# Reshaping a nanobody against an SMc04008-like domain

A phenylalanine on one of the target's helices stands out at this site, with side chains from both CDR2 and CDR3 of the starting nanobody gathered around it. The target is a bacterial SMc04008-like domain-containing protein.

Target sequence: MTDTRTELEAAVFRRLVQHLRDRPEVQNIDLMNLAGFCRNCLSNWYADAAAEKGEPIDKEAARELVYGMPYAEWKARHQTEATPEQQAAFAAKQAAAHKA

Starting nanobody: QVQLVESGGGLVQAGDSLRLSCAASGRTSSISATAWFRQAPGKEREFVAAIDDKVDETYYADSVRGRFTISKDNAKNTVNLRMNSLKSEDTAIYYCAANTGGIYPNLGNEKEYNYWGQGTQVTVSS

Predicted starting complex, target first:
């Protein structure tokens, strides 16, 4: 029998991923500056978990699981160049983390 | 496993430019950030620049901002450091380092990087 808690957690993850796919205007740098993670973090965590279970997957395959398309295609369609404000926020968070 | 090999170091004059390259091999798809660090004689290793693949952004130490540029060439699996307007205080061994985890974020902290190259010497004479 499948562990019910595991099934619920997987359902929540699938919902999270779909929610992000439905909002492609939200940039990864916005998520990173706000919450400390982004879509590529989710794909990295998935790939890390797969490797820990002895079933490693390629990073681009993990990205495709999160984005629902090849990452290069998603970037071409949806990713914008970071604004000076987004870059400054990113740099400020890095500077604060470096001092801590 | 990821292997990193630096190249492009050498002896130059103050005011010159130099380009360092970091060639990555092995499981390079696992790299989420790449950085350059440097260590001058008798000093602690210090952060120079990083590129974060998760958000396609760069971060620089204050001492090199505006003079150094980090970039990547995905086709060659290389990360480059173009160093302009070199000063004698830039003299150091330069190390390439890579992070393969997804942990956000301290791009400037050497403890975040789990793979390191052997280093390349840059000497800037006055």
């Amino acid at each position: 029998m499948t562990d019910t808690r595991t099934e619920l957690e997987a359902a929540v993850f699938r919902r999270l991923v779909q929610h992000l796919r439905d909002r492609p205007e939200v940039q990864n740098i916005d998520l990173m500056n706000l919450a400390g993670f982004c879509r590529n973090c989710l794909s990295n965590w998935y790939a890390d978990a797969a490797a820990e279970k002895g079933e490693p997957i390629d990073k681009e395959a993990a990205r495709e699981l999160v984005y629902g398309m090849p990452y290069a295609e998603w970037k071409a369609r949806h990713q914008t160049e970071a604004t000076p404000e987004q870059q400054a926020a990113f740099a400020a968070k890095q500077a604060a983390a470096h001092k801590a | 496993q990821v292997q990193l090999v630096e190249s492009g170091g050498g002896l130059v004059q103050a005011g010159d430019s130099l380009r360092l390259s970091c060639a990555a091999s092995g499981r390079t798809s696992s790299i989420s950030a790449t950085a350059w660090f440097r260590q001058a004689p008798g000093k602690e290793r210090e952060f120079v620049a990083a590129i974060d693949d998760k958000v396609d952004e760069t971060y620089y130490a204050d001492s090199v901002r505006g003079r150094f540029t980090i970039s990547k060439d995905n086709a060659k699996n290389t990360v480059n450091l173009r160093m302009n307007s070199l000063k004698s205080e830039d003299t150091a061994i330069y190390y390439c380092a890579a992070n393969t985890g997804g942990i956000y974020p301290n791009l400037g902290n050497e403890k975040e990087y789990n793979y390191w190259g052997q280093g390349t010497q840059v000497t800037v004479s006055s």

Numbering runs sequentially along each chain, without an antibody scheme. All structures and binding effects described here were computed, not measured.

That phenylalanine is F90. Initially, binder CDR2 lay across target I29, M32 and F90, CDR3 reached target G36, Q94 and A97, and CDR1 hydrogen-bonded to target K59. Each step was compared with the parent sequence, the best design up to that point.

## Step 1: P105→S

Predicted affinity decreased sharply with P105→S. This CDR3 proline had only grazed target Q94 and A97, yet the serine variant could not be placed reliably. Proline restricts the backbone, so its job may have been to shape the loop.

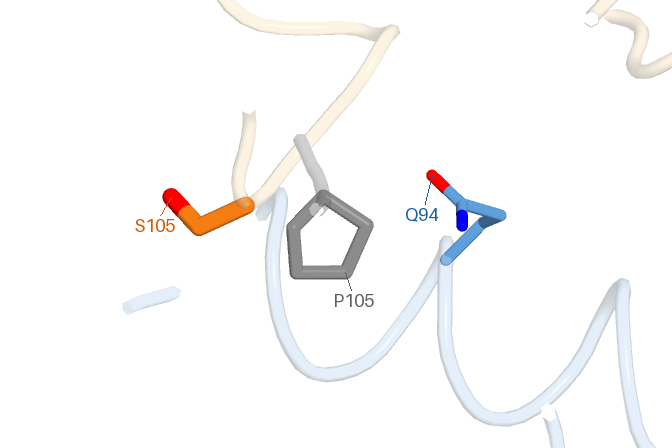
P105→S overlaid on the parent's pose near target Q94, with the old side chain gray, the new one orange and target residues blue. Throughout, dashed lines are the polar contacts of just the one model drawn; the text goes by what most predictions agree on, which may be fewer bonds.

## Step 2: D56→L

D56→L brought a large decrease in predicted affinity. The CDR2 aspartate had formed a salt bridge with target K75 and a hydrogen bond with Q79. Leucine's side chain can make neither, which probably explains why no dependable pose emerged.

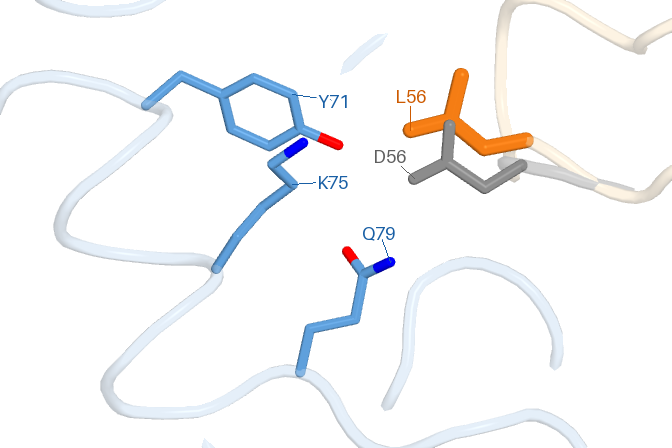
D56→L beside target Y71, K75 and Q79.

## Step 3: K54→P

With K54→P in CDR2, predicted affinity decreased. Like lysine, proline lay against target M32 and C41 and kept a backbone hydrogen bond to N40. Binder D53 and I103 gained contacts, but binder D52 left target F90, and binder D56 lost target K75 and Q79. The cost seems to have fallen on neighboring loop residues.

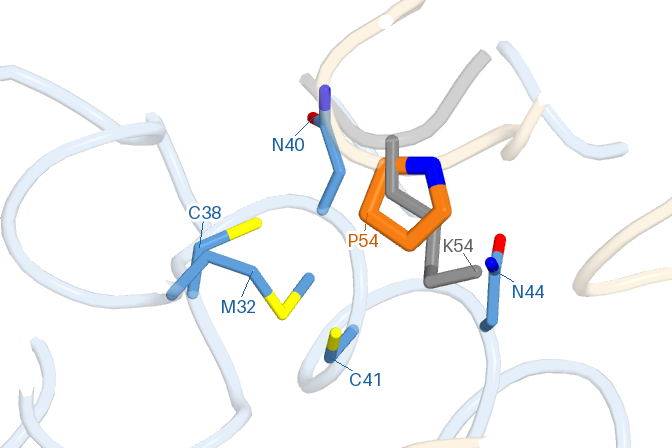
K54→P among target M32, N40 and C41.

## Step 4: D52→P + P105→I

The pair D52→P + P105→I decreased predicted affinity steeply. Binder D52, in CDR2, had rested on target F90, while P105 skimmed target Q94 and A97. Moving a proline into one loop and out of another could have distorted either, and without a trustworthy pose I could not apportion the loss.

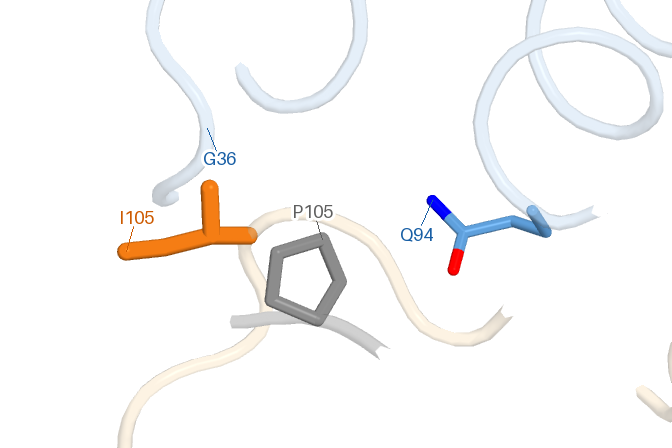
P105→I near target G36 and Q94.

## Step 5: Y104→F

Predicted affinity increased with Y104→F. The CDR3 tyrosine had contacted target M32 and G36; phenylalanine kept these and also reached F90, K93 and Q94. Removing the hydroxyl plausibly let the ring settle among nonpolar groups without burying a polar atom. This became the parent sequence.

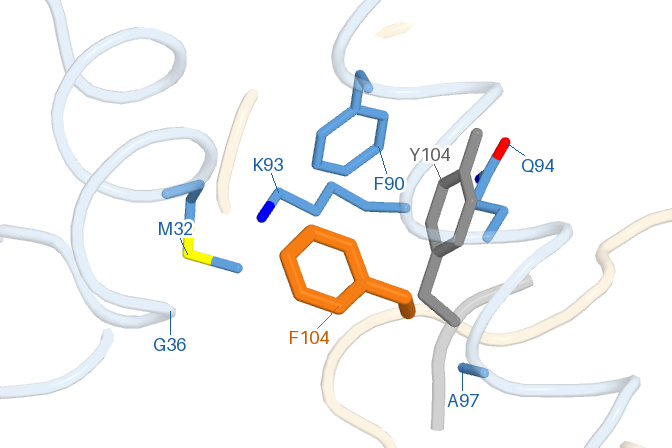
Y104→F, with the old binder overlaid on the new pose, among target M32, G36, F90, K93 and Q94.

## Step 6: E57→L

E57→L decreased predicted affinity. The CDR2 glutamate had leaned on target I29 and hydrogen-bonded to Q87. Leucine kept I29 and added F90, but could not supply that bond. The pose also shifted, costing CDR1 its salt bridge from R27 to target D48, so the extra nonpolar contact apparently did not repay the polar losses.

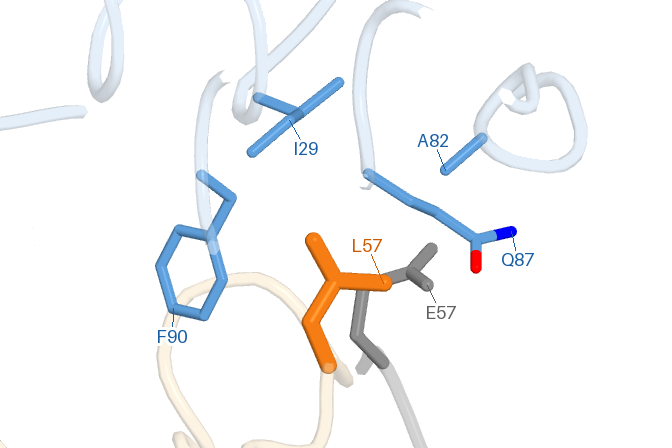
E57→L near target I29, Q87 and F90.

## Step 7: R27→L + V55→I

Together, R27→L + V55→I gave a decrease in predicted affinity. In CDR1, arginine had paired with target D48 and touched A51, whereas leucine found no lasting partner. In CDR2, isoleucine met the same target residues as valine: N28, I29, M32 and F90. The pose moved and CDR1's hydrogen bonds rearranged. The lost salt bridge is a reasonable suspect, though neither substitution was tested alone.

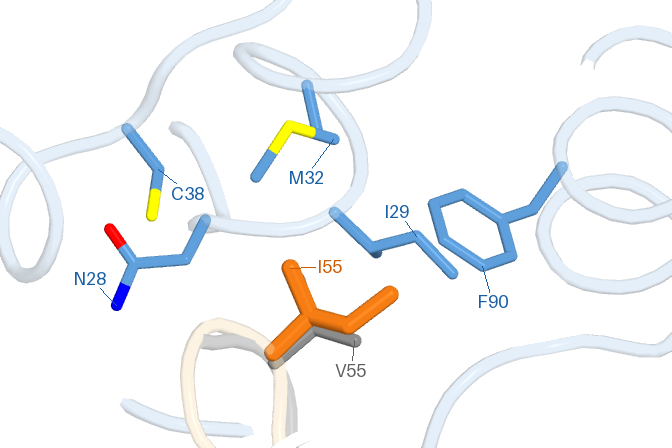
V55→I against target N28, I29, M32 and F90.

## Step 8: S29→P

An increase in predicted affinity followed S29→P. The CDR1 serine had hydrogen-bonded to target N44 and D48, while proline merely brushed D48. Binder R27 traded its salt bridge for packing against target P56 and I57 and a hydrogen bond to the P56 backbone. Proline may have stiffened CDR1 in a shape favoring this arrangement. It was carried forward alongside F104.

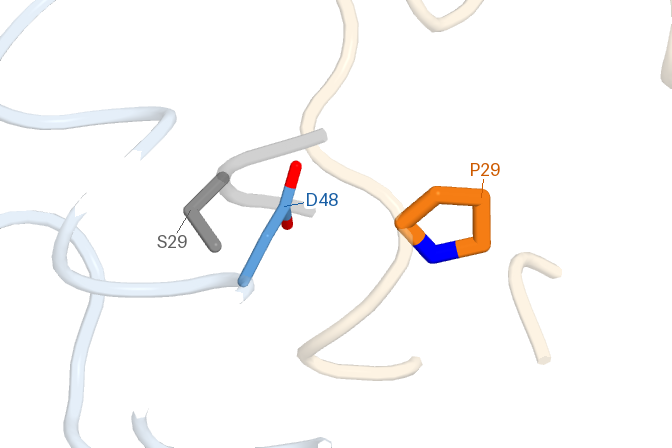
S29→P beside target D48, with the old binder overlaid on the new pose.

## Step 9: P105→S

On the new parent sequence, P105→S decreased predicted affinity greatly. The proline had lightly touched target Q94 and H98, and serine again left the pose uncertain. Changes elsewhere had evidently not relieved the dependence on proline.

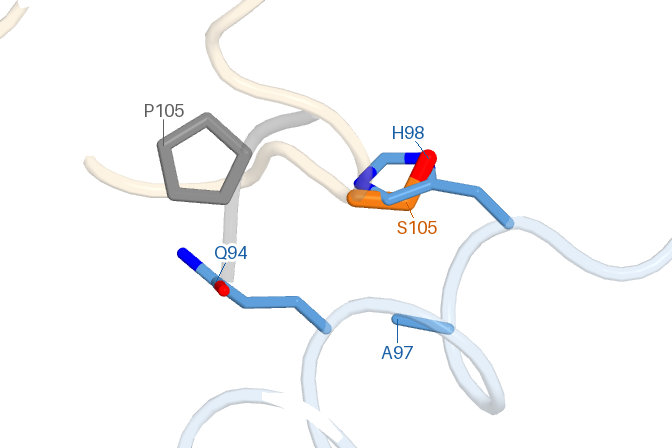
P105→S overlaid on the parent's pose near target Q94, A97 and H98.

## Step 10: K54→L

Predicted affinity showed a large decrease with K54→L. Leucine preserved lysine's contacts with target M32, C41 and N40, and added packing against N40. Farther away, CDR3 gained contacts while CDR1 lost its hold on target P56 and I57 and a hydrogen bond to D48. The local contacts did not explain so large a drop.

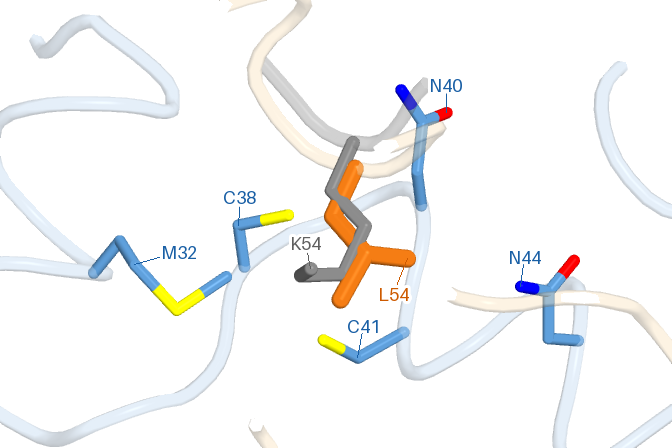
K54→L among target M32, N40 and C41.

## Step 11: D53→E + I103→L

Combining D53→E + I103→L increased predicted affinity. In CDR2, aspartate's salt bridge to target R63 gave way to glutamate's faint contacts with N40 and Y71. In CDR3, isoleucine had rested on target G36, whereas leucine lightly touched M32, G36, C41 and W45. Leucine might suit that largely nonpolar patch, but these slight contacts neither explain the gain nor assign it to one substitution. Both entered the parent sequence.

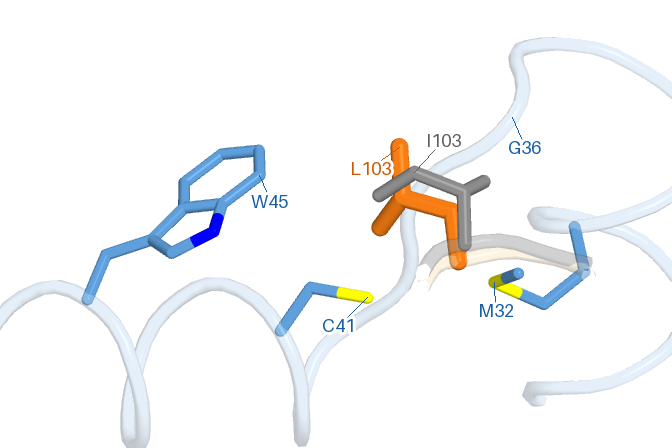
I103→L near target M32, G36, C41 and W45.

## Step 12: K54→L

In this background, K54→L produced a steep decrease in predicted affinity. Leucine again kept the contacts with target M32, N40 and C41, but binder E57, N74 and F104 lost interactions with target Q87, Y71 and H98, respectively. Since proline had also fared poorly here, lysine's charge or flexibility may matter, although no salt bridge was seen.

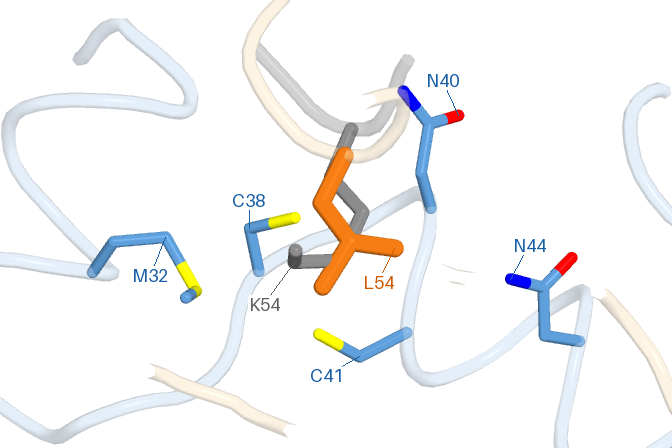
K54→L beside target M32, C38, N40 and C41.

## Step 13: P105→S

Introduced after the latest changes, P105→S sharply decreased predicted affinity. Proline's marginal contacts with target Q94 and H98 once more gave way to an unresolved pose. The consistency across backgrounds supports a structural role, perhaps positioning neighboring binder F104.

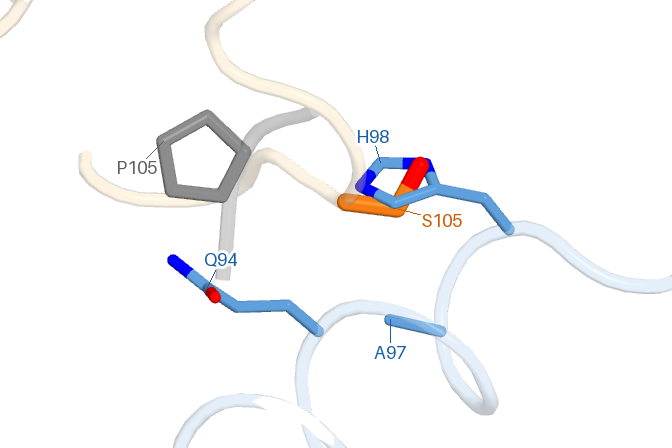
P105→S laid onto the parent's pose beside target Q94 and H98.

## Step 14: D52→Q + P105→S

A large decrease in predicted affinity came with D52→Q + P105→S. Binder D52 had contacted target F90, and P105 the edges of target Q94 and H98, but the variant had no reliable placement. Serine alone had already done this, so the result said little about glutamine.

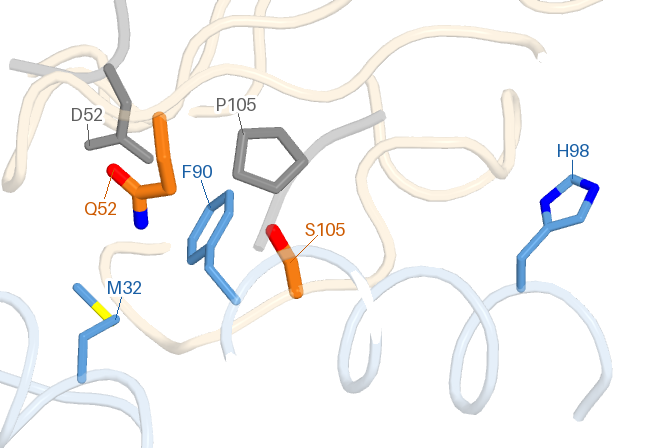
D52→Q + P105→S with target M32, F90 and H98.

## Step 15: D52→Q + K54→L

Predicted affinity decreased heavily for D52→Q + K54→L. Glutamine still met target F90, and leucine still met M32, N40 and C41. Binder D56, however, lost its salt bridge to target K75 and gained a hydrogen bond to Y71, while binder Y59 lost its bond to target Q94. Leucine had been costly alone, leaving glutamine's share unclear.

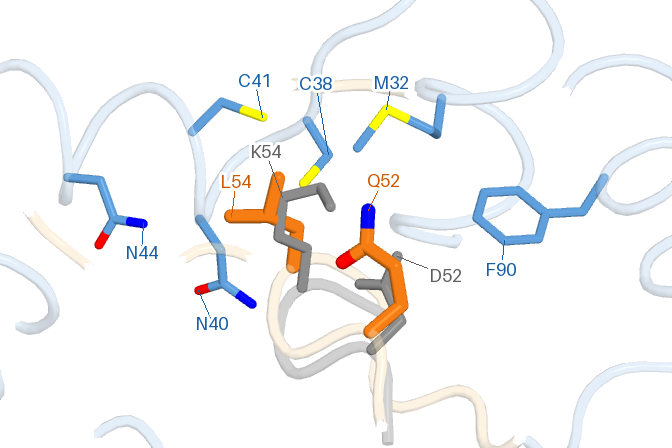
D52→Q + K54→L near target M32, N40, C41 and F90.

## Step 16: D52→Q

By itself, D52→Q caused a large decrease in predicted affinity. Contact with target F90 survived, and the only loss was binder Y59's hydrogen bond to target Q94. That seems too little to account for the result; the short, charged aspartate may help organize CDR2.

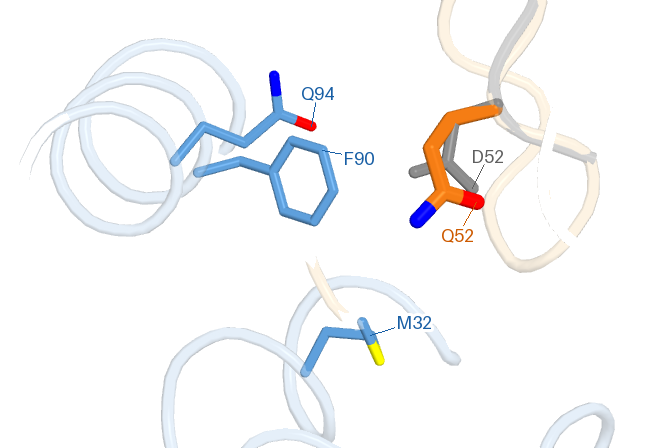
D52→Q near target M32, F90 and Q94.

## Step 17: F104→L

With F104→L, predicted affinity decreased sharply. Leucine retained target F90, K93, Q94 and the backbone hydrogen bond to H98, and added A97, but no longer reached M32 or G36. Binder Y59 also lost its bond to target Q94. Both aromatic residues had reached M32 and G36, suggesting that this space calls for a ring.

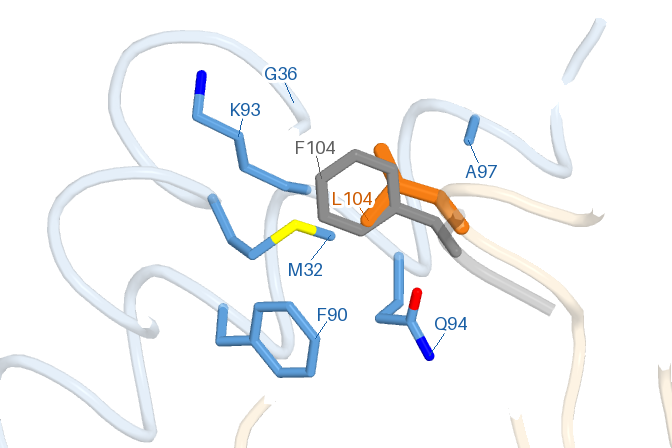
F104→L among target M32, G36, F90, K93, Q94 and A97.

## What this target wants

The best design came from step 11. It carried S29→P + D53→E + I103→L + Y104→F, with a confidently modelled interface and a large increase in predicted affinity over the start.

Final nanobody: QVQLVESGGGLVQAGDSLRLSCAASGRTPSISATAWFRQAPGKEREFVAAIDEKVDETYYADSVRGRFTISKDNAKNTVNLRMNSLKSEDTAIYYCAANTGGLFPNLGNEKEYNYWGQGTQVTVSS

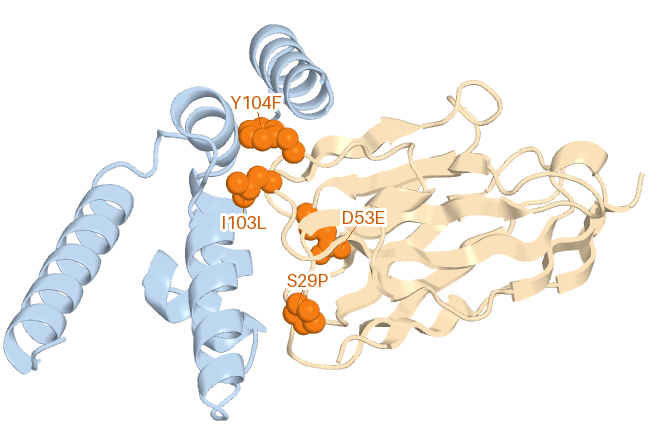
The final complex, with the target pale blue, the binder pale orange and side chains that differ from the start as orange spheres.

The predictions favor a nonpolar center around target M32 and F90, met by binder V55 and an aromatic ring at 104, where phenylalanine outperformed both tyrosine and leucine. Around it they favor polar partners: binder D56 for target K75 and Q79, and binder E57 for target Q87. In CDR1, the preferred arrangement had proline at 29, with R27 against target P56 and I57 and S30 bonded to target N44 and D48. Binder E53 and L103 were supported only as a pair.

The predictions also favor keeping binder D52, K54 and P105, whose importance exceeded what their contacts suggested. They argue against replacing that proline, lengthening D52 to glutamine, or putting leucine at binder positions 54, 56 or 57, even where it appears to add packing.